Mutating an antibody Fv against a BRCT domain-containing protein

The target was a BRCT domain-containing protein from Limosilactobacillus fermentum: MKRTGLQLLAFSNEIVLFTGTLTGYTRSEAQQLVLTAGGRVLNYCSSTVTLLVVGVIDKGLFEPPTTHKLTWALTHEIKLIGEAEFKQLIQNS

The starting heavy chain (HC) and light chain (LC), each numbered sequentially, were: VH: QVQLQESGPGLVKPSETLSLTCTVSGGYDGIYRWSWIRQPPGKGLEWIGYIFSDDVTHYNPSLKSRVTISVDTAKNQFSLNLNSVTAADTAVYYCARLPLRVFFILPSDPDPNVWGQGTPVTVSS VL: DIVMTQSPLSLPVTPGEPASMSCRSSQSSSYFSGISYLDWYLQKPGQSPQLLIYLVSNRASGVSDRFSGSGSGTNFTLKISRVEAEDVGVYYCMQDGEFTFTFGPGTKVDIK

Folding the sequences together gives this model.
């Protein structure tokens, strides 16, 4: 298949972790899109993660306004993108 | 409506610790970077650091050895301690609620950026 | 280490005329995503800074459509289509690196 624009480069060399709920994708769909765009996926925090994709984070009435993955990523200076950036990278040109 | 107010002494002696508190009132729910920024007289803005949670702080590398930011969730406050001050630390100090970069576009919060009015601090004998 | 520069540092303006100012970053903020995390703030005399433009070109809530932002990579521009007296103040660009913020030195806009 011919390489077309930035879509394959968008996640080349990225190891992607997801947290929160994406409004436009199921987790399985989002993960498959990463794989198709040249990336890898994980389901847990690891020093090999290069990118955290952050969706909507529900706050419980008595819960902290964060997720374990989000707090971990901020502590370890893991690159973050939101759903808008994720969508732009997937739908690039 | 979220409001932030800085408080603390306006005069600090050299070599002592500058301590400021930011009190948050109104809707403080959400996922934000609770930040301190300063502005020396007649000069530009300098980011000092932020706290996201008790376990997550990030500081301007030029100040990191002297700065601590902490939170008291029971009082809806976050605080700045800057050790070993000199005349170069004279500035107006602002606290600010800044969204995480990834949440900048969330439609549920039309005013994600909120700043306090600033509090002047002079470092002088 | 990111260094931000702004030009001009002082910008005298005439009400009703357009105005333009630039911001340059020593390092691109869009290194993989194609999205630049560059914001503009206005600090009016005696006031706290207020967000004007976010993500290069998006106006913050309540900001007049006389303001527009543009640019990519390391070079960014803020334009005012018709200057008004209330536009006086210092305009700062700021690059949001997620874990650090870097402000430019500011462009001071004054009425002639």
């Amino acid at each position: 298949m011919k390489r077309t624009g930035l879509q394959l480069l968008a996640f080349s060399n990225e190891i992607v972790l997801f947290t929160g709920t994406l409004t436009g994708y199921t987790r399985s769909e989002a993960q498959q899109l990463v794989l198709t765009a040249g990336g890898r996926v994980l389901n847990y925090c690891s020093s090999t993660v290069t990118l955290l994709v952050v969706g909507v984070i529900d706050k419980g009435l008595f819960e902290p306004p964060t997720t374990h993955k989000l707090t971990w990523a901020l502590t370890h200076e893991i690159k973050l993108i939101g759903e808008a950036e994720f969508k732009q990278l997937i739908q690039n040109s | 409506q979220v409001q932030l107010q800085e408080s603390g002494p306006g005069l600090v002696k050299p070599s002592e610790t500058l301590s400021l508190t930011c009190t948050v009132s109104g809707g403080y729910d959400g996922i934000y970077r609770w930040s301190w920024i300063r502005q020396p007289p007649g000069k530009g803005l300098e980011w000092i650091g932020y706290i996201f949670s008790d376990d997550v702080t990030h500081y301007n590398p030029s100040l990191k050895s002297r700065v601590t930011i902490s939170v008291d969730t029971a009082k809806n406050q976050f605080s700045l301690n800057l050790n070993s001050v000199t005349a170069a630390d004279t500035a107006v100090y602002y606290c600010a609620r800044l969204p995480l970069r990834v949440f900048f576009i969330l439609p549920s919060d039309p005013d994600p950026n909120v700043w306090g009015q600033g509090t002047p601090v002079t470092v002088s004998s | 280490d990111i260094v931000m520069t702004q030009s001009p540092l002082s910008l005298p303006v005439t009400p009703g005329e357009p105005a333009s100012m630039s911001c340059r970053s020593s390092q691109s903020s869009s290194y993989f995503s194609g999205i630049s995390y560059l914001d503009w703030y206005l600090q009016k005399p005696g006031q706290s800074p207020q967000l004007l433009i976010y993500l290069v070109s998006n106006r913050a809530s309540g900001v007049s459509d006389r303001f527009s932002g543009s640019g990519s990579g390391t070079n960014f521009t803020l334009k005012i289509s018709r200057v008004e007296a209330e536009d006086v103040g210092v305009y700062y660009c700021m690059q949001d690196g997620e874990f650090t913020f870097t402000f430019g030195p500011g462009t001071k806009v004054d009425i002639k």

All structures and effects on binding came from computational prediction rather than laboratory measurement.

Step 1. The mutation was HC Phe52 to His, in CDR-H2, where the phenylalanine rested against target Thr66, Leu70 and Leu74. The variant was predicted to bind less avidly than the parent sequence, which was kept. Histidine retained only Leu74, and HC Ile31 lost target Ile57. A smaller, polar ring probably suited these helical leucines less well.

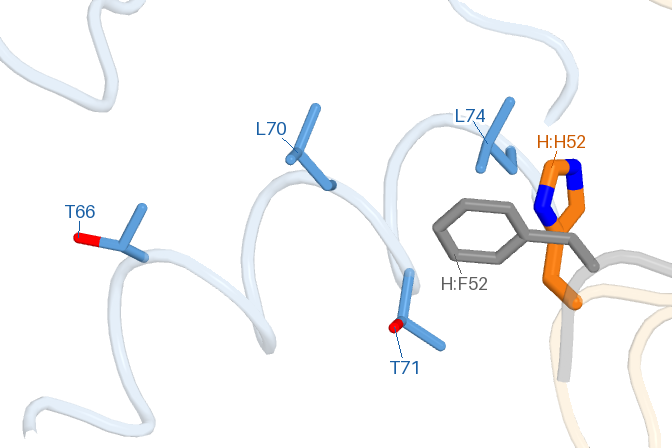
HC Phe52 (gray) to His (orange), with target Thr66, Leu70, Thr71 and Leu74 (blue). Here and below, any dashes link polar atoms that lie close in one sampled model; only those that persist from model to model count as bonds in the text.

Step 2. LC Tyr31, which lay against target Lys79 from CDR-L1, was mutated to His. The change was neutral for predicted binding and was not kept. Histidine met target Ile81 instead, and LC Ser33 gained a hydrogen bond to target Glu85, perhaps offsetting the loss.

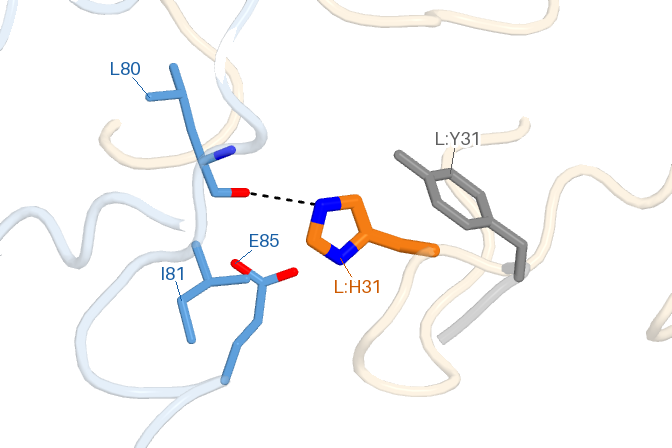
LC Tyr31 to His near target Leu80, Ile81 and Glu85, with the old binder overlaid on the new pose.

Step 3. This step combined HC Leu100 to Val, HC Phe103 to Leu, HC Ile105 to Glu and LC Ser33 to His. Leu100 had contacted target Leu70 and Leu74, and Phe103 target Val54 and Ile57. Ile105 had no stable partner, while Ser33 grazed target Gln88 and Leu89. Together they reduced predicted binding and were discarded. Val100 and Glu105 made no lasting contact, Leu103 kept only Val54, and His33 reached Leu89. Lost hydrophobic packing was a plausible cause, though no single mutation could be blamed.

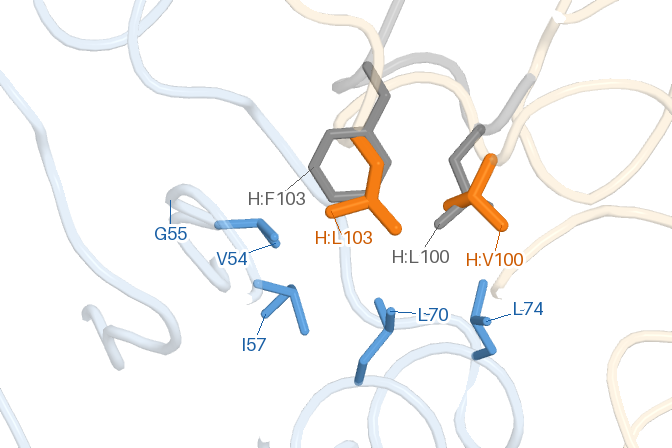
HC Phe103 to Leu and HC Leu100 to Val, with target Val54, Ile57, Leu70 and Leu74.

Step 4. LC Phe99, seated against target Leu74 and Glu77 from CDR-L3, became Val. With valine installed, the binder was predicted to be inferior, so Phe99 stayed. The complex could not be modelled reliably, but valine may have been too short to replace the ring.

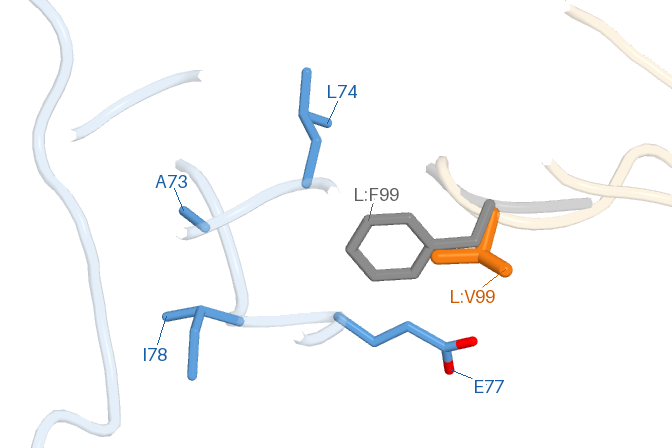
LC Phe99 to Val near target Leu74 and Glu77, with the variant overlaid on the earlier pose.

Step 5. The mutation was HC Val102 to Leu, at a CDR-H3 position nestled among target Val54, Leu80, Ile81 and Gly82. This variant was expected to bind less avidly than the parent sequence and was dropped. Its placement was uncertain. Since leucine is also hydrophobic, the likely problem was size or shape.

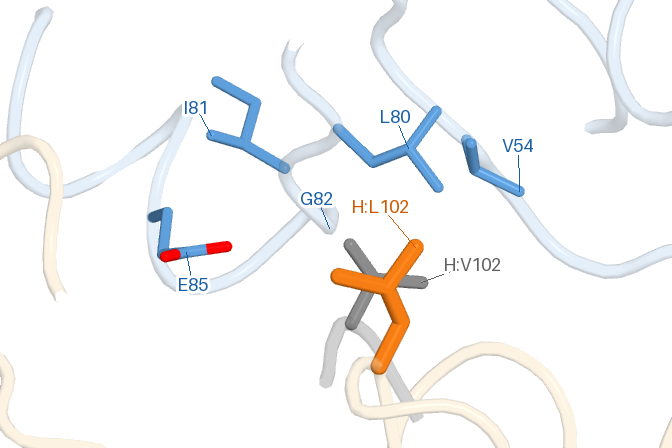
HC Val102 to Leu, with target Val54, Leu80, Ile81 and Gly82.

Step 6. HC Ile31, in CDR-H1, touched target Ile57 and Pro65 and was mutated to Leu. The change greatly helped predicted binding, and the variant became the parent sequence. The binder repositioned, with Leu31 against target Lys59 and Leu70. HC Gly30 formed a backbone hydrogen bond with Lys59 and HC Trp34 bonded to the backbone of target Leu61, although HC Phe103 lost Ile57. Moving the side chain's branch point outward apparently allowed a better seating.

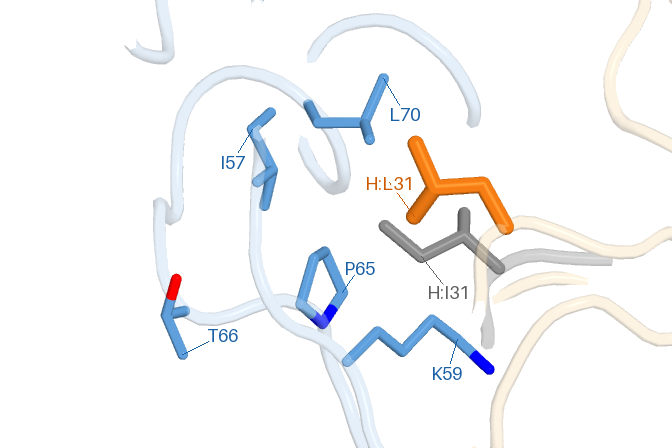
HC Ile31 to Leu, with target Ile57, Lys59, Pro65 and Leu70.

Step 7. HC Val102, still among target Val54, Leu80, Ile81 and Gly82, became Arg. This sharply reduced predicted binding, and valine was retained. No dependable pose emerged. As in step 5, a larger residue probably did not fit, and this one also brought charge to a nonpolar site.

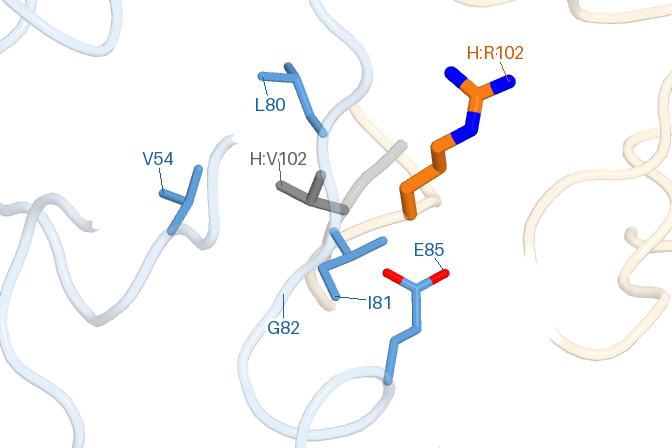
HC Val102 to Arg, with target Val54, Leu80, Ile81 and Gly82.

Step 8. The mutations were HC Asp29 to Asn, HC Phe103 to Leu, LC Phe32 to Leu and LC Phe99 to Pro. Asp29 had touched target Gly60, and Phe103 target Val54. Phe32 had contacted target Phe11, Glu14, Leu51 and Leu89, and Phe99 target Leu74 and Glu77. The resulting binder was predicted to be far inferior and was discarded. Without a trustworthy pose the cause remained open, though removing several aromatic rings plausibly cost much packing.

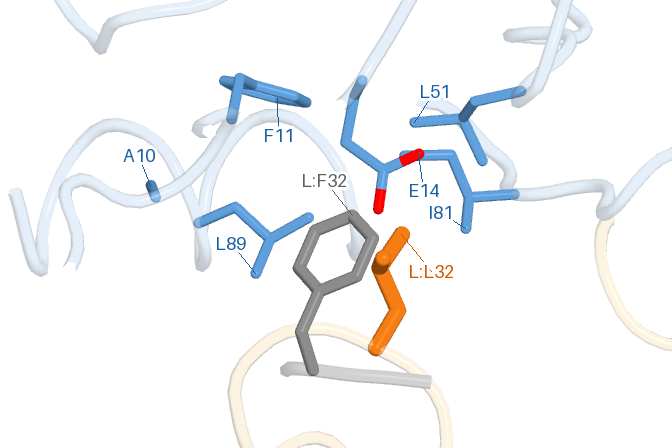
LC Phe32 to Leu, with target Phe11, Glu14, Leu51 and Leu89.

Step 9. HC Phe103, resting on target Val54, was mutated to Leu alone. The variant was predicted to bind much less avidly than the parent sequence and was not kept. Leucine only brushed target Val54, Gly55 and Ile57. The binder shifted, gaining a hydrogen bond from HC Arg101 to the target Leu80 backbone but losing those from HC Gly30 and Trp34. In this parent sequence, the ring may have steadied the pose.

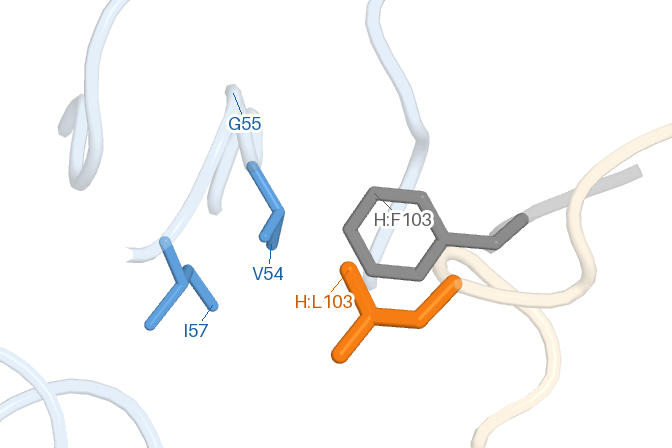
HC Phe103 to Leu, with target Val54, Gly55 and Ile57.

Step 10. HC Tyr50, a CDR-H2 residue that only skimmed target Leu74, became His. The change badly hurt predicted binding and was rejected. Histidine found no stable partner and the binder moved, losing the HC Gly30 and Trp34 hydrogen bonds while HC Asp54 gained one to target Thr71. Tyrosine's faint contact did not explain so large an effect, and it may instead have supported neighbouring loops.

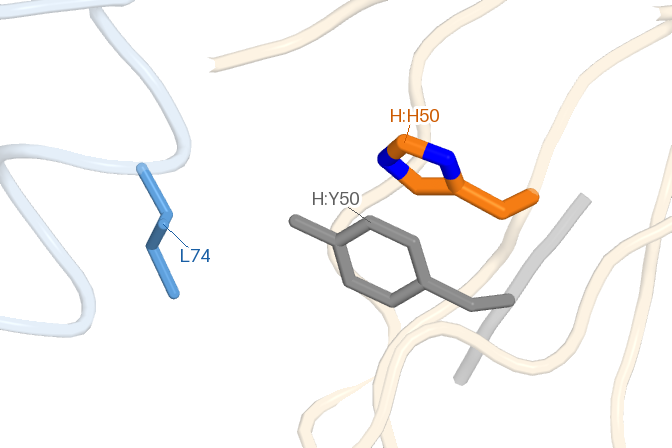
HC Tyr50 to His, with target Leu74.

Step 11. The mutation was LC Tyr31 to Leu. The tyrosine now contacted target Lys79 and Ile81 and hydrogen-bonded to the target Leu80 backbone. The swap left predicted binding about as it was, and the parent sequence stood. Leucine merely grazed target Lys79, Ile81 and Glu85. Together with step 2, this suggested a tolerant position.

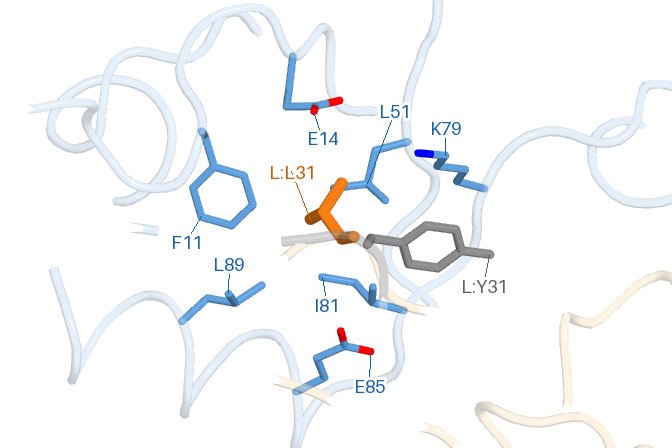
LC Tyr31 to Leu, with target Lys79, Ile81 and Glu85.

Step 12. HC Leu31, lying against target Lys59 and Leu70, became Phe. With phenylalanine installed, the binder was predicted to be far inferior, so leucine stayed. The ring reached target Ile57, Pro65 and Leu70, but the pose changed and the HC Gly30 and Trp34 hydrogen bonds disappeared. Since isoleucine had also fared worse, shape seemed to matter more than hydrophobicity alone.

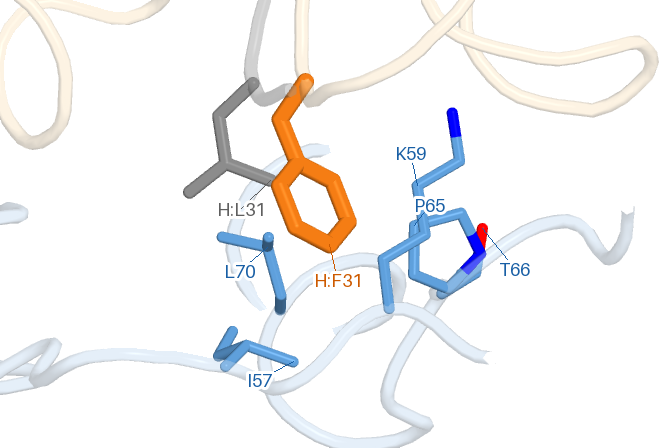
HC Leu31 to Phe, with target Ile57, Lys59, Pro65 and Leu70.

Step 13. LC Glu98, which touched target Leu80 from CDR-L3, was mutated to His. The variant was predicted to bind more avidly and became the parent sequence. Histidine kept that contact and hydrogen-bonded to the Leu80 backbone, while HC Leu100 and LC Tyr31 also closed onto Leu80. A largely uncharged ring probably suited this nonpolar neighbour better than a carboxylate.

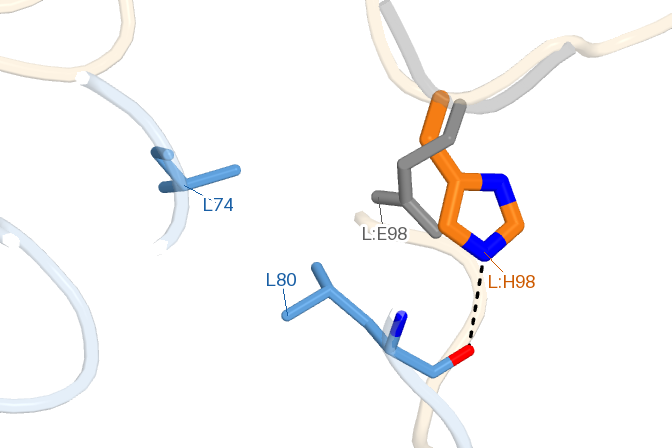
LC Glu98 to His, with target Leu74 and Leu80.

Step 14. HC Phe103, now without a stable target contact, was again mutated to Leu. The change was neutral for predicted binding and was not adopted. Leucine likewise found no partner, and HC Asp29 lost its packing against target Lys59. The contrast with step 9 suggested that the ring mattered only while it engaged the target.

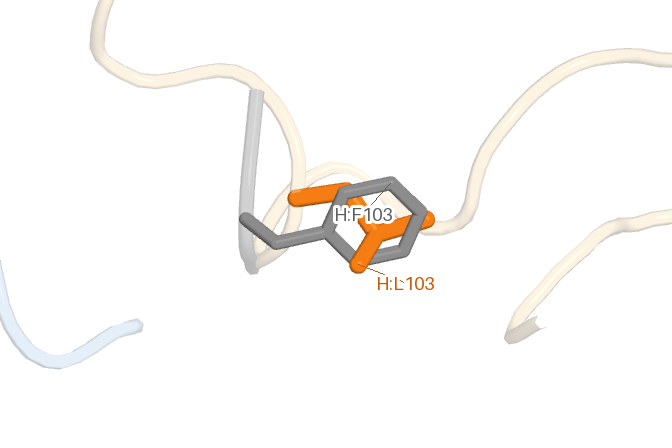
HC Phe103 to Leu, with no target residue close enough to be drawn.

Step 15. This step combined HC Gly30 to Glu, HC Ser53 to Gly, HC Phe104 to Ile and LC His98 to Gly. Gly30 and His98 had hydrogen-bonded to the backbones of target Lys59 and Leu80, respectively. Ser53 had skimmed target Lys59 and Phe62 through Pro64, and Phe104 had no lasting partner. The set greatly reduced predicted binding and was discarded. In a shifted pose, Glu30 brushed target Thr67 and the other new residues held no contact. Lost hydrogen bonds and packing probably outweighed a new salt bridge from HC Asp29 to Lys59, but individual effects could not be separated.

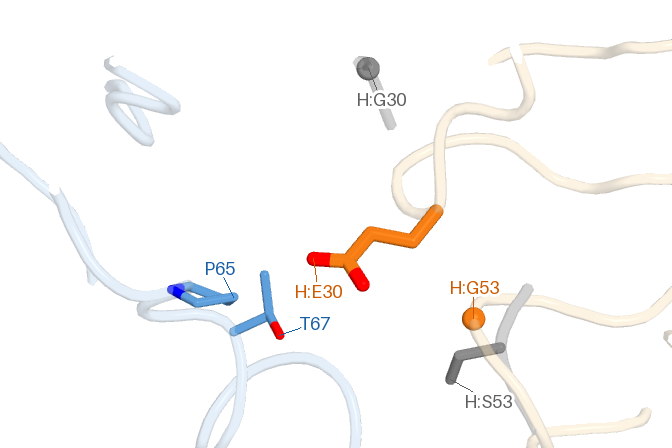
HC Gly30 to Glu and HC Ser53 to Gly near target Pro65 and Thr67, with the old binder overlaid on the new pose.

Step 16. HC Leu100, which contacted target Leu70 and Leu80, became Val. With this mutation alone, the binder was predicted to be far inferior, and Leu100 stayed. Valine made no lasting contact, as in step 3, and the binder slid out of its HC Gly30 and Trp34 hydrogen bonds. The shorter side chain apparently could not reach the target's leucines.

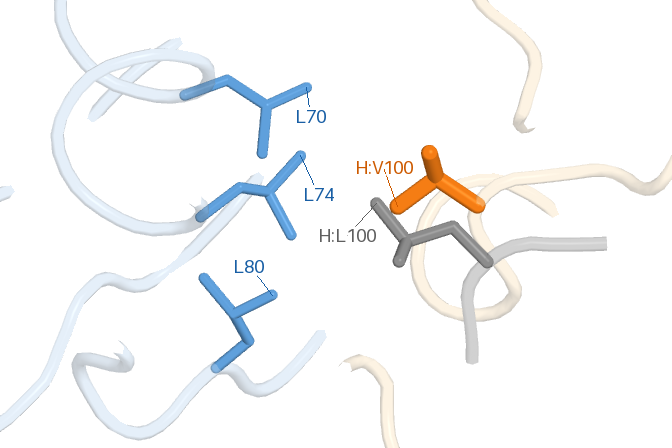
HC Leu100 to Val, with target Leu70, Leu74 and Leu80.

Step 17. The mutations, all in HC, were Ser53 to Asn, Phe103 to Leu, Phe104 to Lys and Ile105 to Leu. Ser53 had skimmed target Lys59 and Phe62 through Pro64, while the others lacked stable contacts. The variant was predicted to bind more avidly than the parent sequence and replaced it. The pose shifted, and Asn53 hydrogen-bonded to target Thr71. Leu103 met target Val54, Ile57 and Leu70, and Leu105 met Ile57 and Lys59. Lys104 lay against target Val56 and formed a backbone hydrogen bond with Ile57. HC Asp29 gained a salt bridge to Lys59, while HC Gly30 and Leu31 let go of that residue. Closer engagement of CDR-H3 probably helped, though no single mutation could be credited.

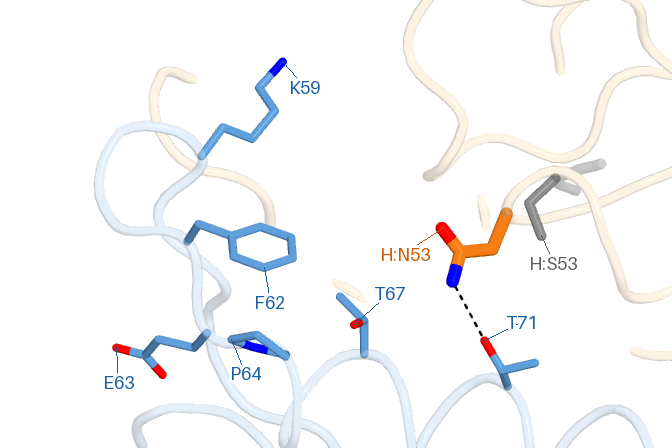
HC Ser53 to Asn, with target Lys59, Phe62, Glu63, Pro64, Thr67 and Thr71.

This last design was the best overall, with a confidently modelled interface and far stronger predicted binding than the start. It carried HC Leu31, Asn53, Leu103, Lys104 and Leu105, together with LC His98.

Its sequence was: VH: QVQLQESGPGLVKPSETLSLTCTVSGGYDGLYRWSWIRQPPGKGLEWIGYIFNDDVTHYNPSLKSRVTISVDTAKNQFSLNLNSVTAADTAVYYCARLPLRVLKLLPSDPDPNVWGQGTPVTVSS VL: DIVMTQSPLSLPVTPGEPASMSCRSSQSSSYFSGISYLDWYLQKPGQSPQLLIYLVSNRASGVSDRFSGSGSGTNFTLKISRVEAEDVGVYYCMQDGHFTFTFGPGTKVDIK

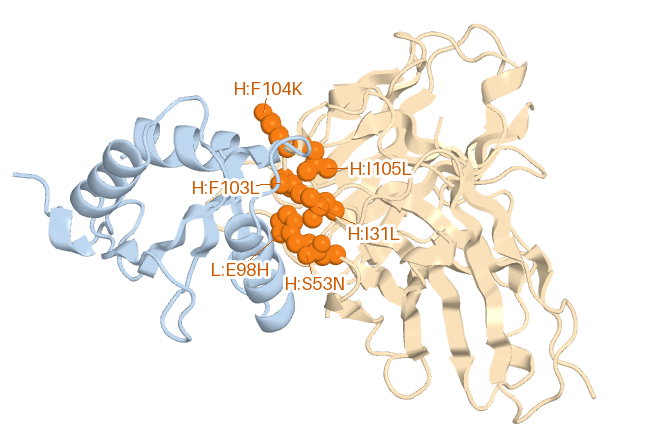
The final complex, with the target pale blue, the binder pale orange and side chains that differ from the start as orange spheres.

The predictions favored closely fitted hydrophobic side chains on this target. Its helix bearing Leu70 and Leu74 took phenylalanines at HC 52 and LC 99 and leucine's reach at HC 100. The site around target Val54 and Leu80 through Gly82 preferred a compact valine at HC 102. Leucine did best at HC 31 and histidine at LC 98, beside target Leu80, while LC 31 tolerated substitution.

The favored design also laid HC 103 through 107 along target Val54 through Lys59, with backbone hydrogen bonds from HC Lys104 and Leu106. HC Asp29 paired with target Lys59, HC Asn53 bonded to target Thr71, and LC Phe32 covered target Leu51, Ile81 and Leu89, though none was tested alone. The predictions argued against enlarging HC 102, shortening HC 100 or LC 99, and placing phenylalanine at HC 31 or histidine at HC 50 or 52.